User: My target is a TrmB family transcriptional regulator from Halobacteria: MADLTDLGLSEYESRAYRGLLDVGPATANELSDASGVPMGRIYDVLGSIESQHLVRSQAASRPKKYVAVEPETALDRLLEDRKRELREEAEQYESVVDSLVRDLEGPPKPEEGFWTAEVGADGALDLLLERIAAAEESVDVVSGATSSSFDVRTASDDIADAISATLDRGADVRILLSPAAVEAYPDHGVSVADFGANDGFEVRVGDAVYGDVIVIDGTEVCVGFPNPVEPEEPFALIDLTDPAFAAQVVAEFERGWEAADAVADARADGGCP

My starting minibinder is: GSDSSESSRAQIRRRLLEILREVAEKFVEEVDEMEKDGKIDKEEKKEILEKLEDILDQFEAMLDKILNN

A model of the two together, with the target as the first chain:
Amino acid sequence: MADLTDLGLSEYESRAYRGLLDVGPATANELSDASGVPMGRIYDVLGSIESQHLVRSQAASRPKKYVAVEPETALDRLLEDRKRELREEAEQYESVVDSLVRDLEGPPKPEEGFWTAEVGADGALDLLLERIAAAEESVDVVSGATSSSFDVRTASDDIADAISATLDRGADVRILLSPAAVEAYPDHGVSVADFGANDGFEVRVGDAVYGDVIVIDGTEVCVGFPNPVEPEEPFALIDLTDPAFAAQVVAEFERGWEAADAVADARADGGCP
Amino acid sequence: GSDSSESSRAQIRRRLLEILREVAEKFVEEVDEMEKDGKIDKEEKKEILEKLEDILDQFEAMLDKILNN
């Protein structure tokens, strides 16, 4: 059962307010008798709930009488006060984060051969988004025939947001898709309106797609591992920092890229007259 | 001198396959737990593990393509 103390009132404040609902307009003495709030506390309690606009008083003469504000209005006031306090606290945390991001330097690059992995669809997606967001210079993407990006209706917005942020930092993004991926998703949310005008972004289609692989900054490789039961979902993501392996992945990417065709929504040739 | 590029590719291949085995072992542990909890039976577990083997084979083929150009 919900209680007024759940909205921040003390026990005595709750009793006082409920008491006024029960008896109607009352003096402090009458309310102390009706609510069980001690006479030594009743004036402080009434002052507190009056300052919160939960009760009103007739101040013109003695004895002063108090009346409860109707519950729908009083409860709404308590709720709005709590919401305001939470919003103010959230704004303070946001300010702290903004200051810390400005002051903290990014980590040193991991040593050659350092790797991590996440198992499970949510963990794999989170790691993917994290690593794309960390890119400083380049992101080369190969997306395989599993169509793992197909069943990411909500996640496709997250991926598009990560790509947009990467492009905004001045990094280049190249995406090599299989023909199956293009046929499944003719509108991938990376449309001309969002990315097509950015010289650092290009999508090509080719049959040299060898899996779900991402190279970040030419030194870091993410490999997607599809779910054996639900192949449209990722099962795991392996993240490896290894410049020698990344160089071999880039070489294979470049061969596929050179043989691939530009997607129709790529920047149109200057077809004016 | 020896041909260190061939040894380097073999070392990269071995390292990546070891990572893959560790990921696969985590998946097998999850499948084993599902069977113990009664969420799947032995036949369903067998089918899932066969699909995992197919995926591991596909990963190895991808790795060989990348490392062999």
């Amino acid at each position: 059962m919900a209680d007024l103390t759940d909205l921040g009132l003390s026990e005595y404040e709750s009793r006082a307010y409920r008491g006024l609902l029960d008896v109607g307009p009352a003096t402090a003495n009458e309310l102390s008798d009706a609510s069980g709030v001690p006479m030594g506390r009743i004036y402080d309690v009434l002052g507190s709930i009056e300052s919160q606009h939960l009760v009103r008083s007739q101040a013109a003469s003695r004895p002063k009488k108090y009346v409860a504000v109707e519950p729908e209005t009083a409860l709404d006031r308590l709720l709005e006060d709590r919401k305001r306090e939470l919003r103010e606290e959230a704004e303070q945390y946001e300010s702290v984060v903004d200051s810390l991001v400005r002051d903290l330097e990014g980590p040193p690059k991991p040593e050659e051969g350092f790797w991590t992995a996440e198992v499970g669809a949510d963990g794999a997606l989170d790691l993917l988004l994290e690593r794309i967001a960390a890119a400083e210079e380049s992101v080369d993407v190969v997306s395989g025939a599993t169509s793992s990006s197909f069943d990411v209706r909500t996640a496709s917005d997250d991926i598009a947001d990560a790509i947009s942020a990467t492009l905004d930092r001045g990094a280049d993004v190249r995406i090599l898709l299989s023909p199956a991926a293009v046929e499944a998703y003719p509108d991938h949310g990376v449309s001309v309106a969002d990315f097509g005008a950015n010289d650092g972004f290009e999508v090509r289609v080719g049959d040299a797609v060898y899996g779900d692989v991402i190279v970040i900054d030419g030194t870091e490789v993410c490999v997607g591992f599809p779910n054996p039961v639900e192949p449209e979902e990722p099962f795991a993501l392996i993240d490896l920092t290894d410049p020698a392996f990344a160089a071999q992945v880039v070489a294979e990417f470049e061969r596929g890229w050179e043989a691939a065709d530009a997607v129709a929504d790529a920047r149109a040739d200057g077809g004016c007259p | 001198g020896s041909d260190s590029s061939e040894s380097s590719r073999a070392q990269i291949r071995r390292r990546l396959l070891e990572i893959l085995r560790e990921v696969a072992e985590k998946f097998v542990e999850e499948v084993d737990e599902m069977e113990k909890d009664g969420k799947i039976d032995k036949e369903e577990k067998k089918e899932i593990l066969e699909k995992l083997e197919d995926i591991l084979d596909q990963f190895e083929a991808m790795l060989d393509k990348i490392l062999n150009n």

Where do they meet?

Model: Two binder helices cover a largely hydrophobic target surface, including strand residues Trp115, Val223, Phe225 and Phe235, loop residues Tyr210 and Pro228, and helix residues Phe245 and Val249. Below, residues numbered up to 69 are the binder's, and those above 100 are the target's. All structures and outcomes here are computed predictions, untested by experiment.

User: Call the best design so far the parent. In helix 1, Ile19 touches Trp115 and Ile238, and Phe27 touches Pro228 and Phe235. Would p.Ile19Leu with p.Phe27Ile be worth keeping?

Model: Not especially; predicted binding barely changes, so the parent stays. Leu19 loses Ile238, and Ile27 trades Pro228 for Val119. Both remain hydrophobic, which may explain the tolerance.

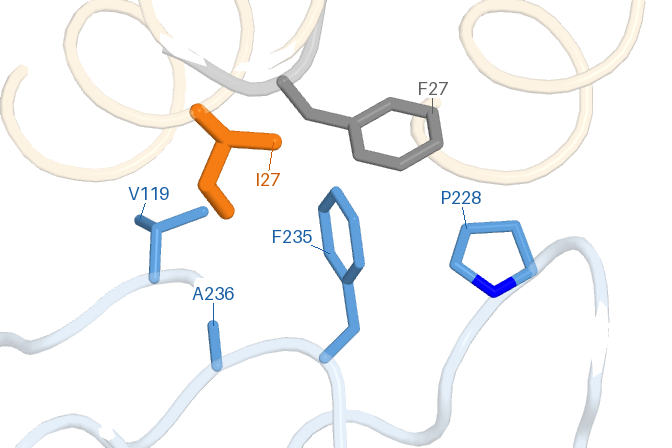
The p.Phe27Ile change, old side chain gray and new orange, with target Val119, Pro228 and Phe235 in blue. Here and below, any dashes link polar atoms that lie close in one sampled model; some don't hold up in repeat predictions, and the text doesn't count them.

User: In helix 2, Lys51 meets Pro228, and Ile66 meets Tyr210, Gln248 and Val249. Is p.Lys51Phe with p.Ile66Phe predicted to bind more strongly?

Model: No, it appears to bind more weakly and is dropped. No reliable bound arrangement emerges, so contacts cannot explain why.

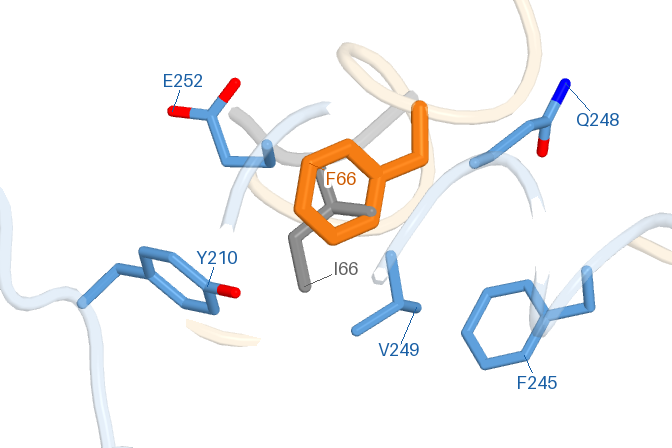
The p.Ile66Phe change, with target Tyr210, Gln248 and Val249.

User: Arg15 in helix 1 forms a salt bridge with Asp242, and Met62 in helix 2 touches Tyr210. Will p.Arg15Gln with p.Met62Trp engage the target more strongly?

Model: Yes, far more strongly in the prediction, and this becomes the parent. Gln15 has no stable contact, but Trp62 reaches Tyr210, Val213, Val223, Phe245 and Val249. Its broad ring probably fills a hydrophobic hollow, though this step cannot separate the two changes.

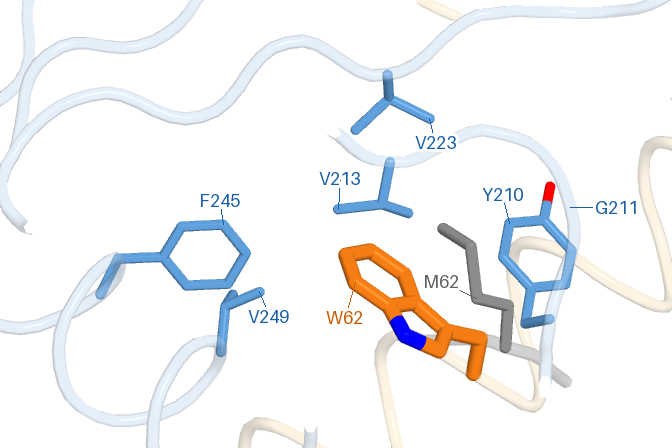
The p.Met62Trp change, with target Tyr210, Val213, Val223, Phe245 and Val249.

User: Trp62 holds those contacts, while Lys36 in helix 1 has no lasting ones. Summarise the consequence of p.Lys36Ala with p.Trp62Met.

Model: Greatly reduced predicted binding, so the parent stays. Ala36 adds no contact and Met62 keeps only Tyr210, suggesting that the lost ring matters.

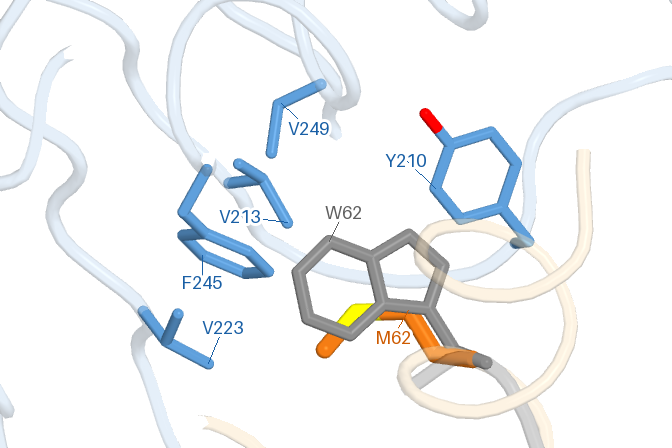
The p.Trp62Met change, with target Tyr210, Val213 and Phe245.

User: Arg9 in helix 1 grazes Gln248. Is p.Arg9Lys with p.Trp62Met a good or bad idea?

Model: Bad idea; modelled binding drops sharply, and neither is kept. Lys9 rests against Gln248, but that apparently cannot offset Met62 again reaching only Tyr210.

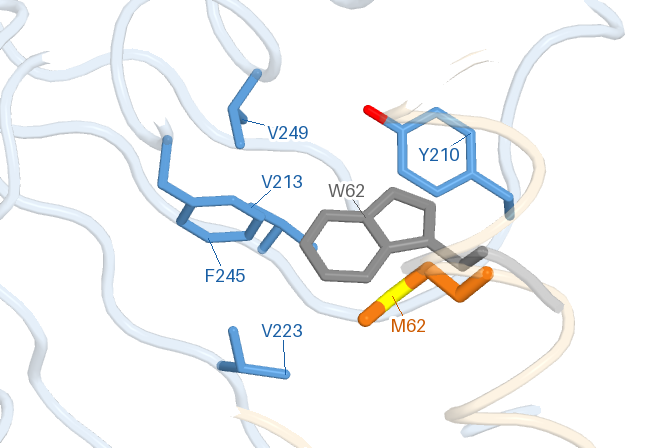
The p.Trp62Met change, with target Tyr210, Val223 and Val249.

User: Lys65 in helix 2 forms a salt bridge with Glu252. My colleague expects p.Trp62Met with p.Lys65Arg to bind more poorly than the parent. Is that so?

Model: Yes, far more poorly as predicted, so the parent stands. Arg65 preserves the bridge and adds Tyr210, while Met62 reaches only Tyr210 and Val223. An underfilled hollow is again the likely cost.

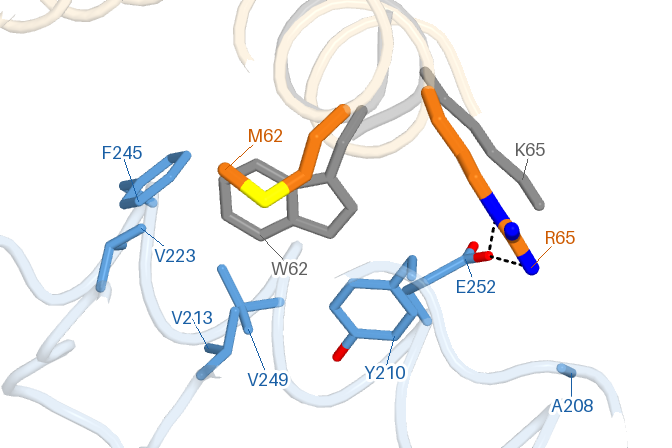
The p.Trp62Met and p.Lys65Arg changes, with target Tyr210, Val223 and Glu252.

User: Arg9 skims Gln248. Ile66 touches Phe245, Gln248, Val249 and Glu252, with a backbone hydrogen bond to Gln248. Would p.Arg9Phe with p.Ile66Gly be worth adopting?

Model: No, predicted binding declines. Phe9 lies against Gln248, but Gly66 only brushes Val209, Glu252 and Arg255, and Trp62 exchanges Val223 for Glu252. Glycine removes hydrophobic bulk and may loosen the helix end.

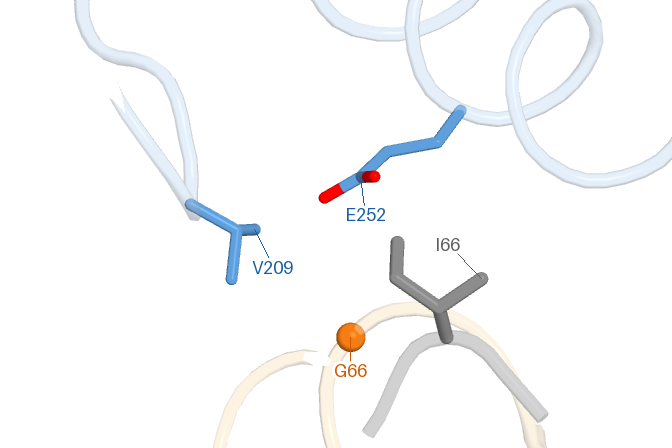
The p.Ile66Gly change, with the old binder laid onto the new pose, beside target Val209 and Glu252.

User: In helix 1, Ile12 contacts Phe245 and Lys26 contacts Val119. Is p.Ile12Gln with p.Lys26Arg predicted to bind more strongly?

Model: No, it appears comparable, and the parent stays. Gln12 just grazes Asp242 and Phe245, while Arg26 keeps Val119. Close packing at position 12 may be dispensable.

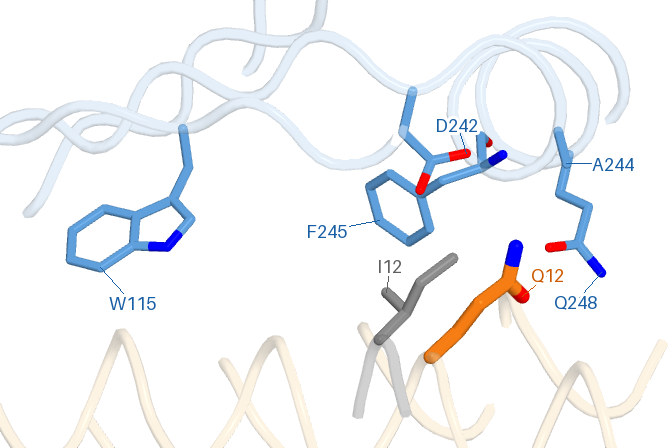
The p.Ile12Gln change, with target Asp242, Ala244 and Phe245.

User: Ile19 sits against Trp115 and Ile238, and Leu67, late in helix 2, against Phe245. Will p.Ile19Met with p.Leu67Tyr engage the target more strongly?

Model: No, less strongly in the model, so both are discarded. Each retains its partners, but Lys65 loses packing against Glu252, and Ile66 against Val249. The larger tyrosine may displace its neighbours.

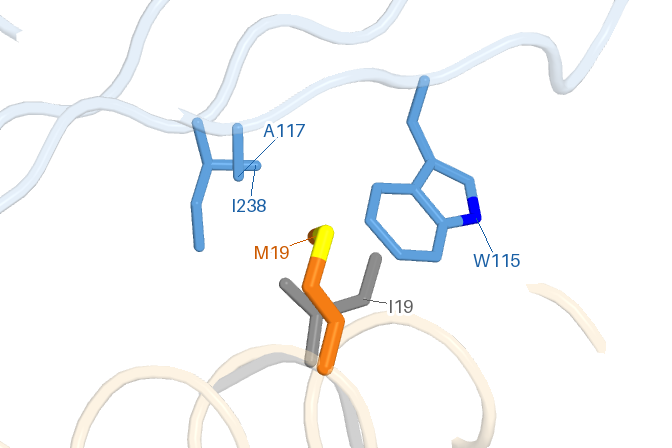
The p.Ile19Met change, with target Trp115, Ala117 and Ile238.

User: In helix 1, Leu20 touches Phe225, and Arg21 has no regular target partner. Sum up the effect of p.Leu20Phe with p.Arg21Asp.

Model: Enhanced predicted binding, making this the parent. Phe20 spans Val223, Phe225 and Ile238, and Val23 and Ala24 also meet Phe225. Fuller coverage of the hydrophobic strands plausibly helps, although Asp21, still without a partner, could contribute indirectly.

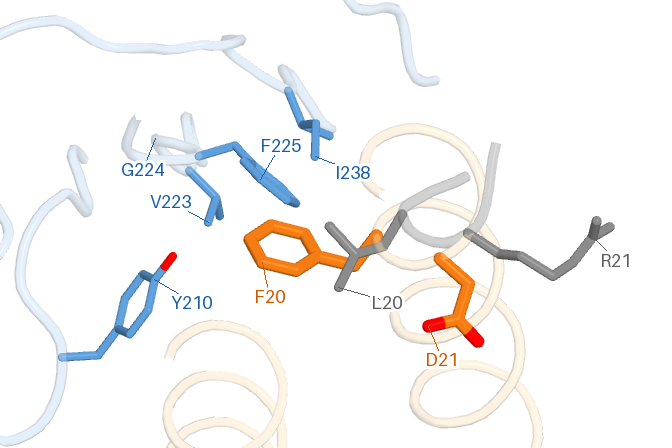
The p.Leu20Phe and p.Arg21Asp changes, with target Val223, Phe225 and Ile238.

User: Phe27 now touches Pro228, Val229 and Phe235; Trp62 touches Tyr210, Val213, Phe245 and Val249. Good or bad idea: p.Phe27Tyr with p.Trp62Met?

Model: Bad idea; computed binding falls steeply, and the parent remains. Tyr27 gains a hydrogen bond to Asn227 but loses Val229. Met62 loses Phe245 and Val249, probably the greater cost given earlier steps.

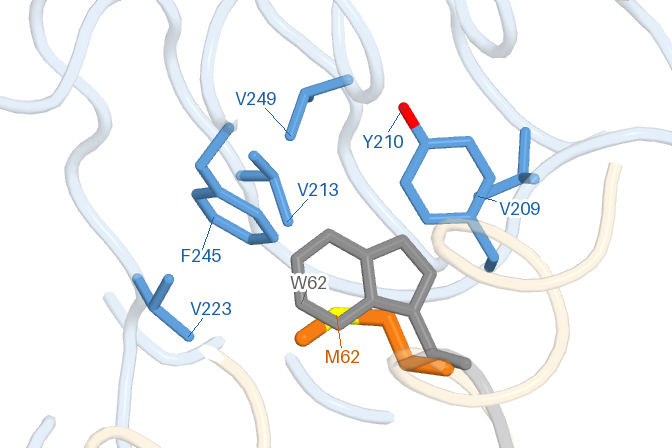
The p.Trp62Met change, with target Tyr210, Val213, Phe245 and Val249.

User: Glu30 in helix 1 meets Phe235, and Leu52 in helix 2 meets Phe225 and Pro228. Does p.Glu30Leu with p.Leu52Met bind more poorly, as my colleague expects?

Model: Yes, the prediction agrees, so neither is kept. Leu30 hardly reaches Phe235, Met52 retains both partners, and Ile66 loses its backbone hydrogen bond. These small shifts leave the cause unclear.

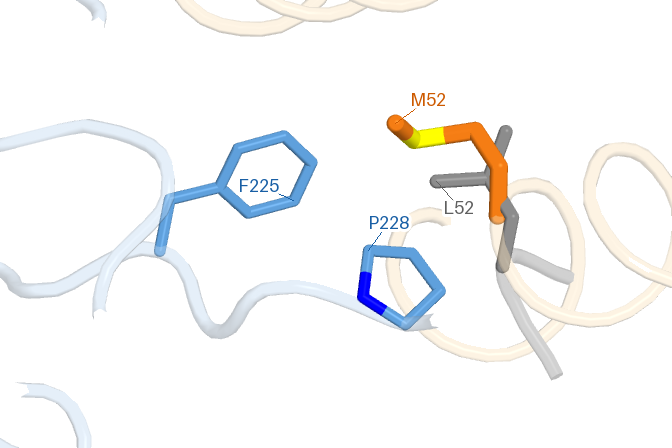
The p.Leu52Met change, with target Phe225 and Pro228.

User: Ala61 has no stable target contact, while neighbouring Trp62 occupies the hollow. Would p.Ala61Pro with p.Trp62Met be worth keeping?

Model: No, predicted binding declines greatly, and the binder cannot be placed reliably. Proline lacks the backbone hydrogen a helix needs, so it may disrupt helix 2 on top of the ring's loss.

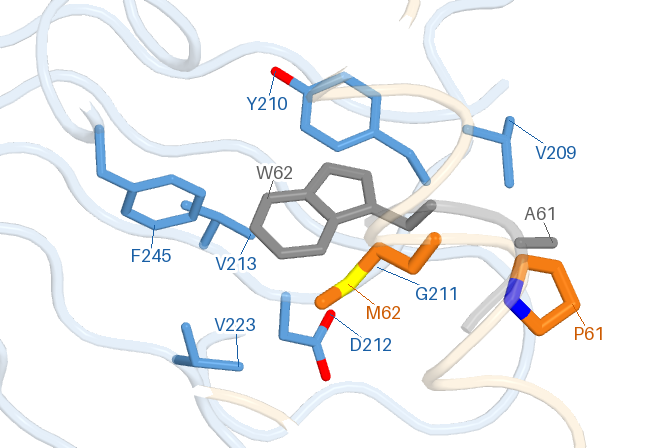
The p.Trp62Met and p.Ala61Pro changes, with target Tyr210, Val213 and Phe245.

User: In helix 1, Ala24 touches Phe225, and Phe27 covers Pro228, Val229 and Phe235. Is p.Ala24Pro with p.Phe27Met predicted to bind more strongly?

Model: No, it appears weaker, so the parent holds. Met27 finds Val119, Phe225, Phe235 and Ala236, but Pro24 loses contact and Phe20 loses all three partners. Proline may distort this helix.

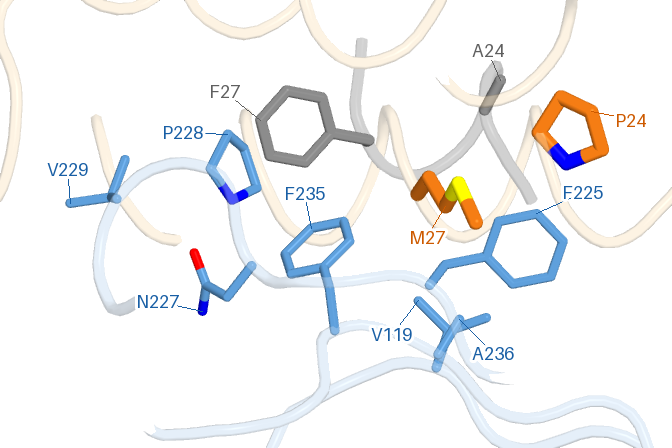
The p.Phe27Met and p.Ala24Pro changes, with target Val119, Phe225 and Phe235.

User: In helix 2, Ile55 touches Pro226 and Pro228, and Phe59 touches Tyr210 and Val223. Will p.Ile55Val with p.Phe59Leu engage the target more strongly?

Model: Yes, more strongly as modelled, and it becomes the parent. Val55 keeps both prolines and adds Phe225, while Leu59 switches to Phe225. Smaller side chains may seat the helix better, despite losses elsewhere, such as Trp62's contact with Val249.

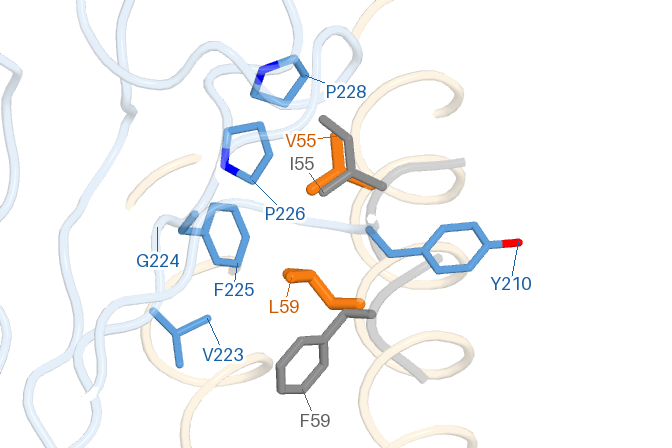
The p.Ile55Val and p.Phe59Leu changes, with target Phe225, Pro226 and Pro228.

User: Which design is best overall?

Model: The one carrying p.Arg15Gln, p.Leu20Phe, p.Arg21Asp, p.Ile55Val, p.Phe59Leu and p.Met62Trp. It has a confidently modelled interface and is predicted to bind far better than the start: GSDSSESSRAQIRRQLLEIFDEVAEKFVEEVDEMEKDGKIDKEEKKEILEKLEDVLDQLEAWLDKILNN

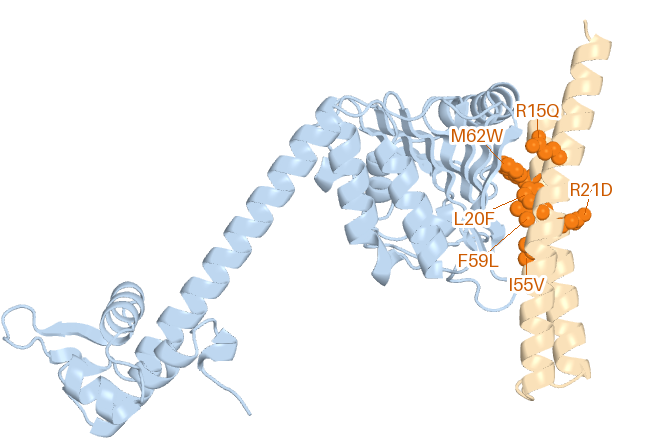
The final complex, target pale blue and binder pale orange, with side chains that differ from the start as orange spheres.

User: What does this target want from a binder?

Model: The predictions most clearly favor tryptophan at 62, against target Tyr210, Val213, Val223 and Phe245. Every step restoring methionine there fares far worse, though changes always come paired, so individual credit remains an inference.

They also favor hydrophobic coverage of the strands and adjoining loop: aromatic Phe20, finally resting on Ile238, Val23 and Phe27 on Phe235, and the modest aliphatic Val55 and Leu59 around Phe225. Branched Ile66 appears to suit the target's helix, beside Lys65's salt bridge to Glu252.

They argue against shrinking residue 62, putting glycine or phenylalanine at 66, or placing proline within either helix.